# Side-chain replacements in a minibinder against a Lactobacillales arginine repressor

The target was the arginine repressor from Lactobacillales.

Target sequence: MKKSDRQDIIKKIIVENEIETQEELLDCLKNEGFSFTQATISRDMRELNIVKSYTKEGRKKFTILAVDKNDSELEQKIRKTMNEYTQSIERVNFIVIIHTLPNGADVIANYMDERRFSEVVATVAGYDTLIIVTRSDKNADQFIAKLNTYLDE

Starting binder sequence: NNFFFAFSAGGDDEITREDVLEFVRQLKAHKRDFSRMSDDEKDRFHRQQDRPINRLIEALRANNQ

This is the structural model for those sequences.
């Protein structure tokens, strides 16, 4: 199995589950049919920037830290433009709606399209309204929670 | 070419995620080269997109009720 394939599986498990320990991660991998050493997984986690952090509910779990400089810069631009232009955010089913000041929707949408959030399937912008299509109602709620962290400052 | 203007204000039985994705694809297929557009032309383009976007929002809200 290639290193990149193994690392993709590790990222998938961490995103889909609440994993608190390396032993739990190894158990999840074993249940998927993969048997790796703790040393191998520890190196992979370091390379992937996986750290323990607190969830919104206060639990401690492994999370993937924002991993490359370009994504961090895009998220800063999204944060800045959202604070500048956003008037309100709402959800209708699997769709997130951002109401903006004039011309703000397209600016935000362009950065989001470049950042390529996993929750987002598509965006479309009008003059002052941005539609974000997500994969599910749950993904829409998760994405709104993420967007609200951009607005808290 | 088919805009998603077939969203009836009269309460369709169902609006699926595939319907919404097709709507988005149709709107984005009309994407223009903004580097050649004046600010007024860009504003007009985005204002024109507001109408179908707002109709979709209204249809989704009605479908939820």
């Amino acid at each position: 199995m290639k290193k990149s394939d193994r690392q993709d599986i590790i990222k998938k498990i961490i995103v889909e589950n609440e994993i608190e320990t390396q032993e739990e991660l190894l158990d999840c991998l074993k249940n998927e049919g993969f048997s790796f050493t703790q040393a191998t997984i520890s190196r992979d986690m370091r390379e992937l920037n996986i750290v323990k952090s607190y969830t919104k509910e206060g639990r401690k779990k492994f999370t993937i830290l924002a991993v490359d400089k370009n994504d961090s810069e895009l998220e800063q631009k999204i944060r800045k433009t959202m604070n500048e232009y956003t008037q309100s955010i709402e959800r209708v089913n699997f769709i997130v709606i951002i109401h903006t000041l004039p011309n703000g929707a397209d600016v935000i949408a362009n950065y989001m399209d470049e950042r390529r959030f996993s929750e987002v399937v598509a965006t479309v912008a009008g003059y002052d309204t941005l539609i974000i299509v997500t994969r599910s109602d749950k993904n829409a709620d998760q994405f709104i929670a993420k967007l609200n962290t951009y607005l808290d400052e | 070419n088919n805009f998603f203007f077939a969203f009836s204000a009269g309460g369709d039985d169902e609006i699926t995620r595939e319907d919404v994705l097709e709507f988005v694809r149709q709107l984005k297929a009309h994407k223009r080269d903004f580097s050649r557009m004046s600010d007024d032309e860009k504003d007009r383009f985005h204002r024109q997109q507001d109408r179908p976007i707002n109709r979709l929002i209204e249809a989704l809200r009605a479908n939820n009720q």

All structures and changes in binding described here were computed from modelled interfaces, and none was measured.

## 1. Binder positions 17, 20 and 43

It seemed that p.Arg17His, p.Val20Ala and p.Asp43Asn, when placed in the starting design, were inconsequential for predicted binding, and they were not kept. In binder helix 2, His17 still lay against target Phe94 but traded contact with Arg135 for Val133 and a hydrogen bond to the Thr134 backbone. Ala20 also retained target Phe94, exchanging Ile95 for Val133. In helix 3, Asn43 rested on target Tyr127 as the aspartate had. These exchanges may have roughly balanced.

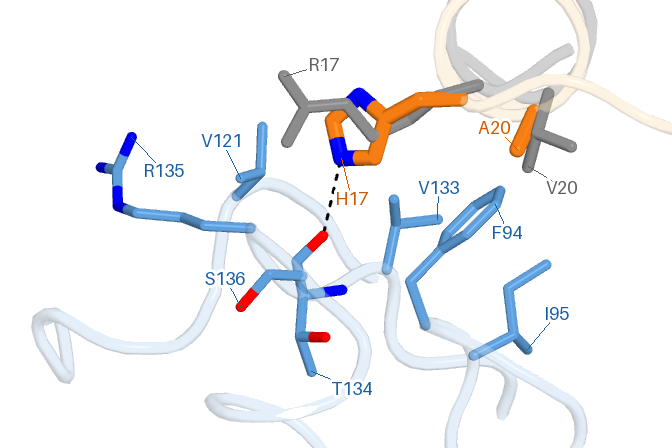
Binder p.Arg17His and p.Val20Ala near target Phe94, Ile95, Val133 and Thr134, with old side chains gray, new ones orange and target residues blue. Throughout, dashed lines are the polar contacts of just the one model drawn; a bond that most other predictions lack is treated as absent in the text.

## 2. Binder positions 34, 43 and 57

Owing to p.Phe34Lys, p.Asp43Glu and p.Ile57Arg, the complex was predicted to weaken, and the set was discarded. Lys34 formed a salt bridge with target Asp106, which the phenylalanine had only grazed, and Glu43 stayed on target Tyr127. In helix 3, Ile57 had covered target Ile97 and Ile131, whereas Arg57 left Ile131 for His99. Placing a charge on these hydrophobic strand residues may have cost more than the salt bridge returned.

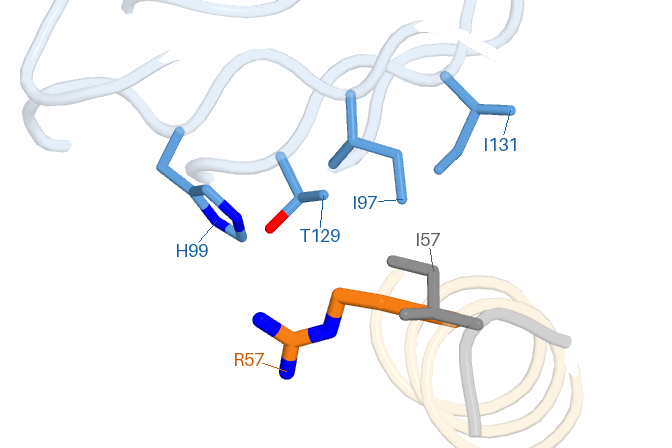
Binder p.Ile57Arg with target Ile97, His99 and Ile131.

## 3. Binder positions 16, 20 and 43

The p.Thr16Gln, p.Val20Leu and p.Asp43Glu variant was expected to bind more weakly than the running best and was dropped. Loop residue 16 remained at the fringe of target Phe94. Leu20 added target Val133 to the Phe94 and Ile95 contacts made by valine, and Glu43 gained a hydrogen bond to target Tyr127. These added contacts did not explain the decline.

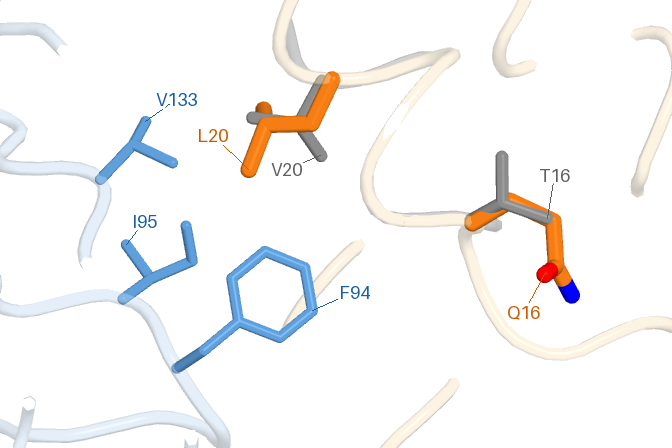
Binder p.Val20Leu and p.Thr16Gln with target Phe94, Ile95 and Val133.

## 4. Binder positions 16, 50 and 64

According to the model, p.Thr16Asp, p.Asp50Thr and p.Asn64Ala likely diminished binding, so none was retained. Asp16 stayed peripheral. In helix 3, Thr50 preserved the hydrogen bond to the target Tyr127 backbone and removed a negative charge near target Asp128, but no longer packed against the tyrosine. Ala64 could not make the asparagine's hydrogen bond to target Asn93. Those losses plausibly outweighed any relief from charge repulsion.

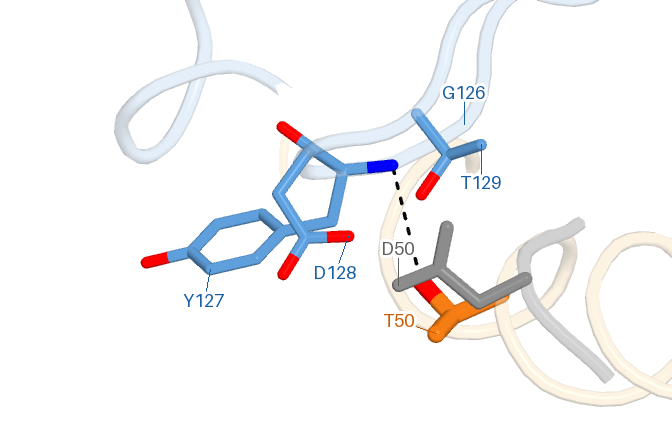
Binder p.Asp50Thr beside target Gly126, Tyr127, Asp128 and Thr129.

## 5. Binder position 24

In the running best, p.Val24Thr appeared to make little difference to predicted binding and was not adopted. Val24, in helix 2, had only brushed target Ala122, Thr123, Val124 and Val133. The similarly shaped threonine settled against Ala122 and Val124, while binder Lys31 gained a salt bridge to target Asp106. The site thus seemed to tolerate a hydroxyl group without rewarding it.

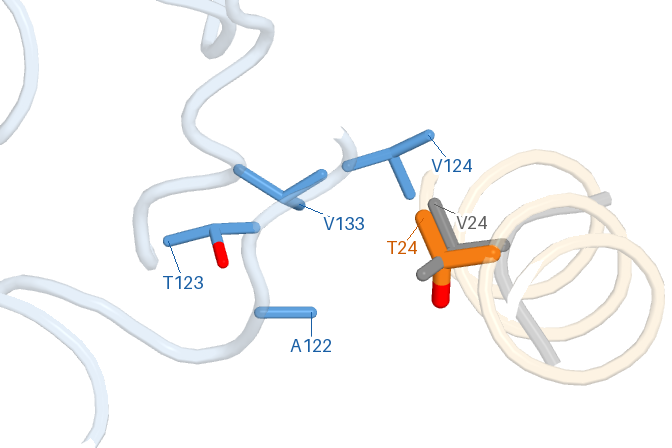
Binder p.Val24Thr with target Ala122, Thr123, Val124 and Val133.

## 6. Binder positions 43, 46 and 47

With p.Asp43Ser, p.His46Ile and p.Arg47Met, the modelled complex weakened, and the running best stood. All lay in helix 3, facing the target's Tyr127 loop. Ser43 lost steady contact, and Met47 touched the tyrosine without the arginine's hydrogen bond. Ile46 still met target Gly126 and Tyr127 but lacked the histidine's contact with Asp106 and its backbone hydrogen bond to Tyr127. The looser hold on this loop probably mattered, although binder Lys31 again paired with target Asp106.

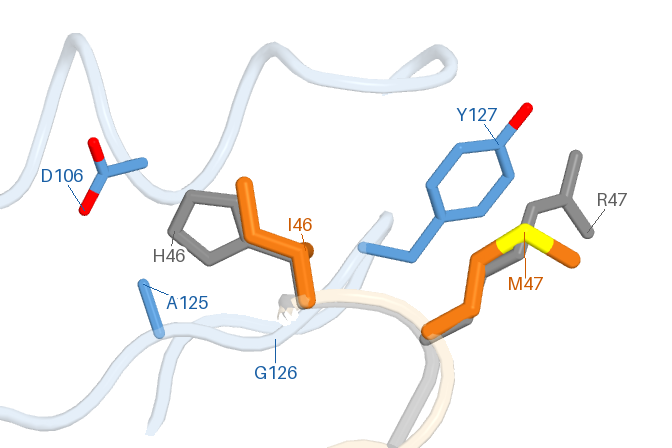
Binder p.His46Ile and p.Arg47Met with target Asp106, Gly126 and Tyr127.

## 7. Binder positions 20, 49 and 60

The p.Val20Pro, p.Gln49Leu and p.Leu60Ile variant was predicted to bind far more weakly than the running best and was rejected. It could not be placed reliably on the target. Previously, Val20 had touched target Phe94 and Ile95, Gln49 had hydrogen-bonded to the target Ala125 backbone, and Leu60 had covered target Val92 and Ile95. Leucine cannot form that side-chain bond, and proline, which lacks a backbone amide hydrogen, may have distorted helix 2.

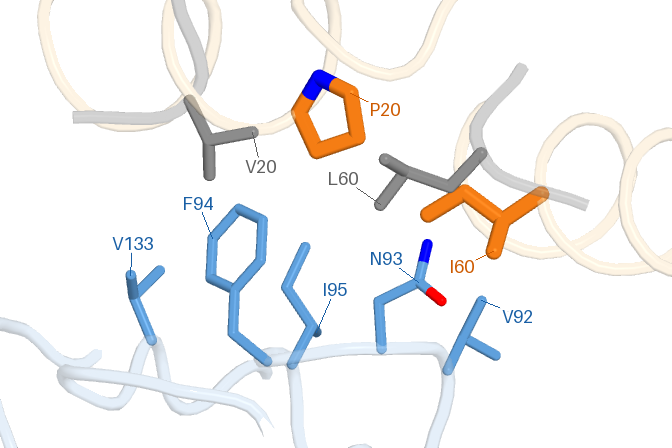
Binder p.Val20Pro and p.Leu60Ile with target Val92, Phe94 and Ile95.

## 8. Binder positions 17, 46 and 64

From the model's account, p.Arg17Ala, p.His46Pro and p.Asn64Gln likely reduced binding sharply, and they were abandoned. No dependable binding arrangement emerged. Arg17 had rested on target Phe94 and Arg135, and Asn64 had bonded to target Asn93. Proline at position 46 could have bent helix 3 just where its backbone met that of target Tyr127, though its effect was not isolated.

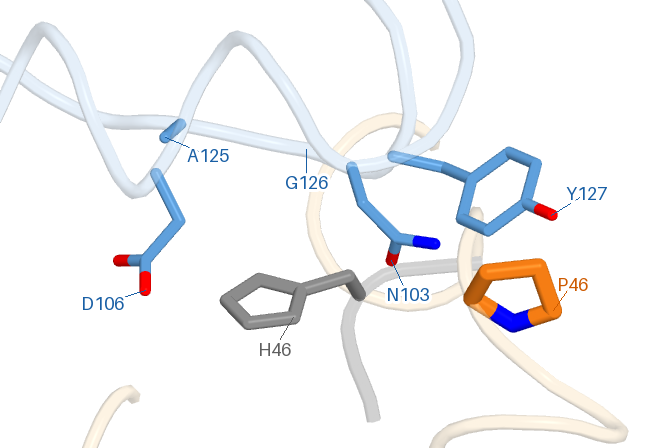
Binder p.His46Pro, superposed on the earlier design's pose, with target Asp106, Gly126 and Tyr127.

## 9. Binder positions 8, 60 and 61

It seemed that p.Ser8Gln, p.Leu60Met and p.Arg61Lys together favored predicted binding, and this variant became the running best. Residue 8, in helix 1, had no lasting target contact in either form. Near the end of helix 3, Met60 added target Phe94 to the leucine's contacts with Val92 and Ile95. Lys61 preserved the salt bridge to target Glu90 and also lay against Val92. These flexible chains may have fitted the hydrophobic patch more closely, but their contributions could not be separated.

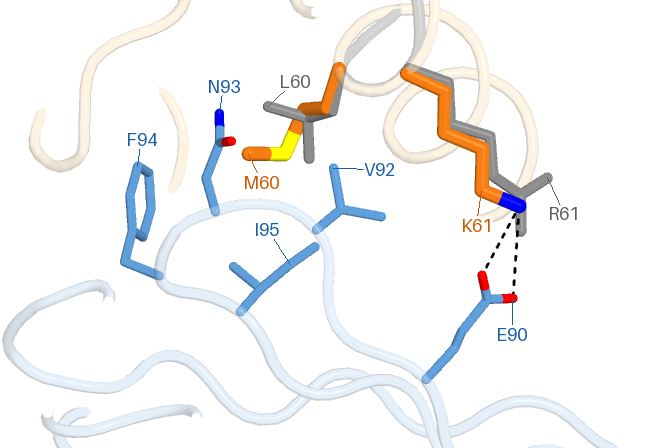
Binder p.Leu60Met and p.Arg61Lys with target Glu90, Val92, Phe94 and Ile95.

## 10. Binder positions 15, 28 and 47

Owing to p.Ile15Leu, p.Lys28Glu and p.Arg47Lys, the complex weakened in the prediction, and the set was not carried forward. In the running best, Lys28 of helix 2 formed a salt bridge with target Asp113, bonded to the Thr123 backbone and lay on Val124. Glu28 merely skimmed Thr123, consistent with a poor match between an acid and this site. Lys47 also lost the hydrogen bond to target Tyr127, and loop residue 15 lost its faint contact with target Phe94.

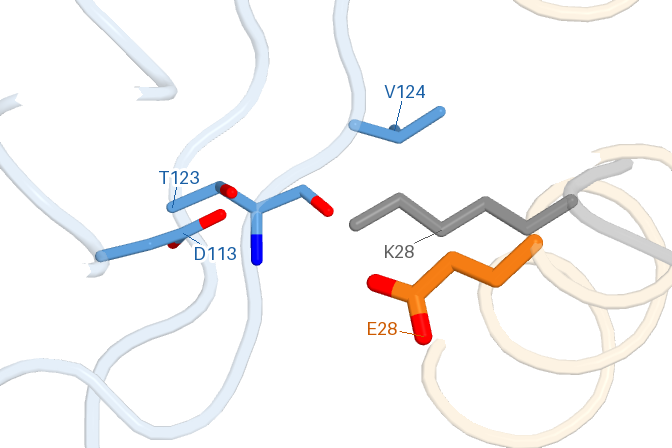
Binder p.Lys28Glu with target Asp113, Thr123 and Val124.

## 11. Binder positions 17, 27 and 57

The p.Arg17Gln, p.Leu27Pro and p.Ile57Lys variant was expected to bind much more weakly than the running best and was set aside. Its position on the target was uncertain. Arg17 had touched target Phe94 and the like-charged Arg135, Leu27 had covered target Val124, and Ile57 had covered target Ile97 and Ile131. Proline within helix 2 and a charge on the isoleucine patch were both plausible causes.

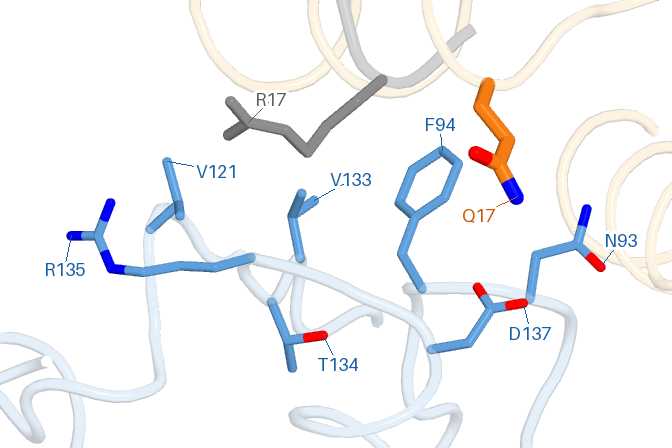
Binder p.Arg17Gln, superposed on the earlier design's pose, with target Phe94, Thr134 and Arg135.

## 12. Binder position 46

According to the model, p.His46Leu likely enhanced binding, and it entered the running best. Like histidine, leucine lay against target Asp106, Gly126 and Tyr127 and maintained the backbone hydrogen bond to Tyr127. Binder Met60, meanwhile, lost contact with target Val92. The contacts therefore did not account for the gain. Leucine may have been easier to bury than histidine while suiting a helix better than isoleucine or proline.

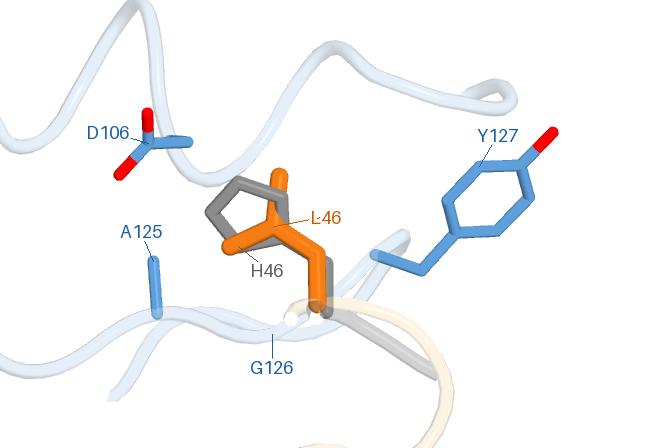
Binder p.His46Leu with target Asp106, Ala125, Gly126 and Tyr127.

## 13. Binder position 29

When placed in the running best, p.Ala29Glu seemed inconsequential for predicted binding and was left out. Neither side chain at this helix 2 position made steady contact with the target, so the added charge presumably faced solvent.

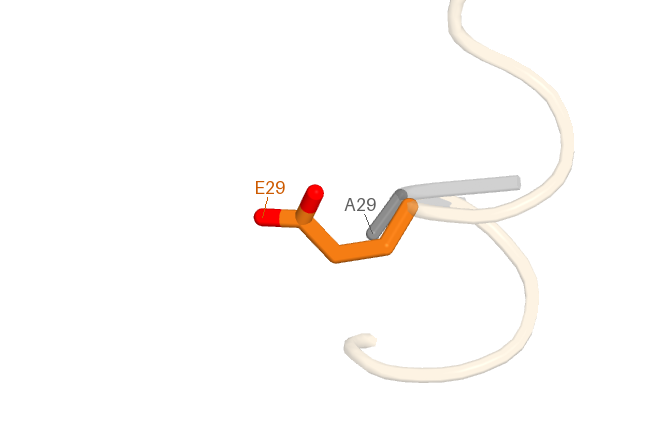
Binder p.Ala29Glu, with no target residue near enough to be drawn.

## 14. Binder positions 17, 43 and 63

With p.Arg17Gln, p.Asp43Val and p.Asn63Gln, the complex was predicted to strengthen, and all were carried forward. Gln17 stayed on target Phe94 and added hydrogen bonds to the backbones of Thr134 and Arg135, where a neutral amide may fit better than another positive charge. Val43 packed against target Tyr127, which the aspartate by then only grazed. Residue 63, in helix 3, remained outside the interface, and binder Arg47 lost its hydrogen bond to target Tyr127. No single replacement could be credited, but the result suggested that Gln17 had not caused the loss in trial 11.

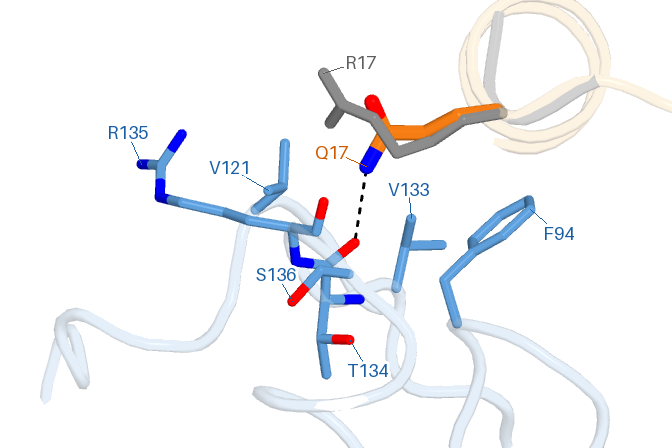
Binder p.Arg17Gln with target Phe94, Val133, Thr134 and Arg135.

## 15. Binder position 32

The p.Arg32Lys variant was expected to bind on par with the running best and was not taken up. The replacement conserved a positive charge in helix 2, at a position where neither residue consistently reached the target.

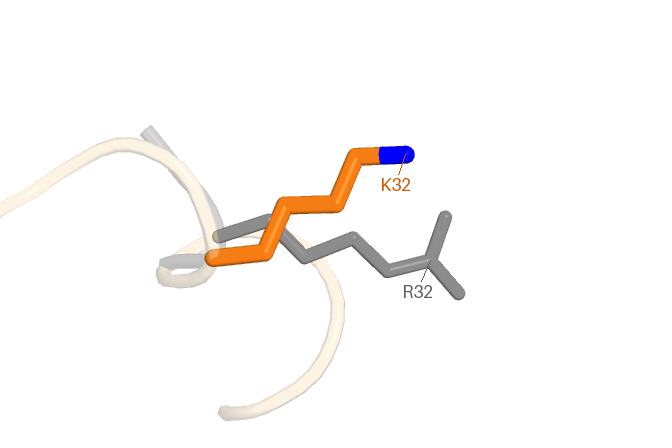
Binder p.Arg32Lys, with no target residue close enough to be shown.

## 16. Binder position 12

From what the model indicated, p.Asp12Gly likely had no appreciable effect on binding, and the aspartate was retained. This loop position lacked stable target contacts before and after, which may explain why removing its side chain mattered little.

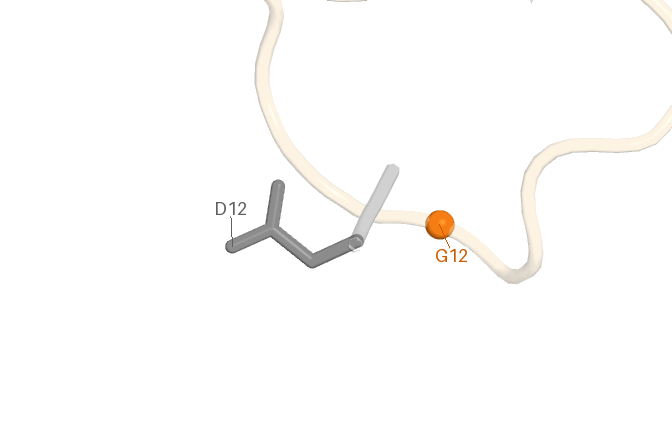
Binder p.Asp12Gly, with the old binder superposed on the new pose and no target residue within drawing range.

## 17. Binder positions 23, 46 and 53

It seemed that p.Phe23Leu, p.Leu46Phe and p.Ile53Val were, in combination, strongly unfavorable to predicted binding, and they were discarded. In helix 2, Leu23 lost the phenylalanine's light contact with target Val124 and Ile131. Phe46 kept the same partners as leucine. In helix 3, Val53 retained target Val124 and Thr129 but exchanged Ala125 for Ile131, while binder Asp50 lost its hydrogen bond to the target Asp128 backbone. These modest shifts did not fully explain so large a decline.

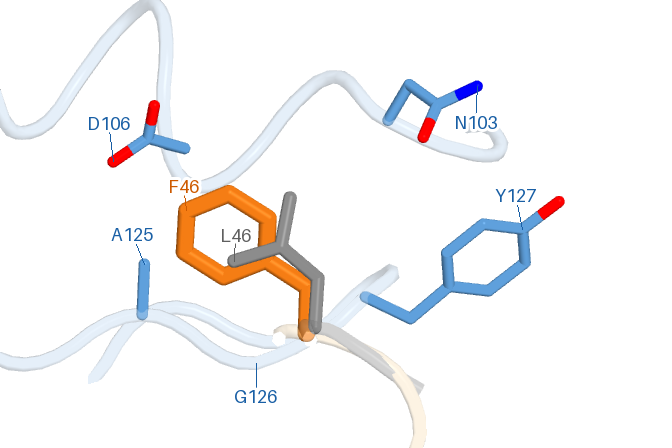
Binder p.Leu46Phe with target Asp106, Gly126 and Tyr127.

## 18. Binder positions 50, 53 and 61

Owing to p.Asp50Arg, p.Ile53Asn and p.Lys61Tyr, the complex was predicted to weaken greatly, and the running best was unchanged. The variant yielded no trustworthy placement. Asp50 had bonded to the backbones of target Tyr127 and Asp128, a role that arginine may have been unable to fill despite its opposite charge to Asp128. Asn53 put a polar group where isoleucine had covered target Val124, Ala125 and Thr129, and Tyr61 could not form the salt bridge to target Glu90.

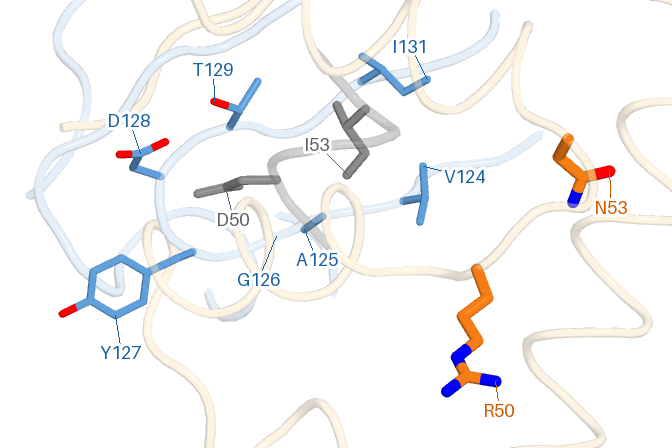
Binder p.Asp50Arg and p.Ile53Asn, superposed on the earlier design's pose, with target Val124, Ala125, Tyr127, Asp128 and Thr129.

## The final design and the target's preferences

The best design overall came from trial 14 and carried p.Ser8Gln, p.Arg17Gln, p.Asp43Val, p.His46Leu, p.Leu60Met, p.Arg61Lys and p.Asn63Gln. Its interface was modelled with confidence, and its predicted binding was far better than that of the starting design.

Final binder sequence: NNFFFAFQAGGDDEITQEDVLEFVRQLKAHKRDFSRMSDDEKVRFLRQQDRPINRLIEAMKAQNQ

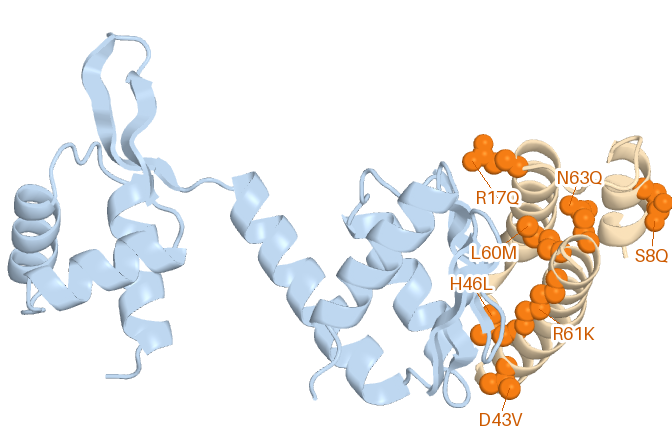
The whole final complex, with the target pale blue, the binder pale orange and side chains that differ from the start as orange spheres.

The predictions favored a hydrophobic face on binder helices 2 and 3. Val20 and Met60 met target Phe94, with Met60 also on Ile95, and Leu21 met target Val121 and Val133. Binder Val24, Leu27 and Ile53 converged on target Val124, while Ile57 covered target Ile97 and Ile131. At the target's Tyr127 loop, the favored arrangement combined binder Val43, Leu46 and Arg47 for packing with Asp50 for hydrogen bonds to the backbone. Only Leu46 was shown to improve the prediction on its own.

Around this face, the favored design placed lysines at binder positions 28, 31 and 61 opposite target Asp113, Asp106 and Glu90. Neutral amides at binder positions 17 and 64 bonded to the target's Thr134–Arg135 backbone and to Asn93, respectively. The predictions disfavored variants with proline in either helix, charged or polar residues at positions 53 or 57, an acid at position 28, or a substitute for Asp50, although each of these was tested only alongside other replacements.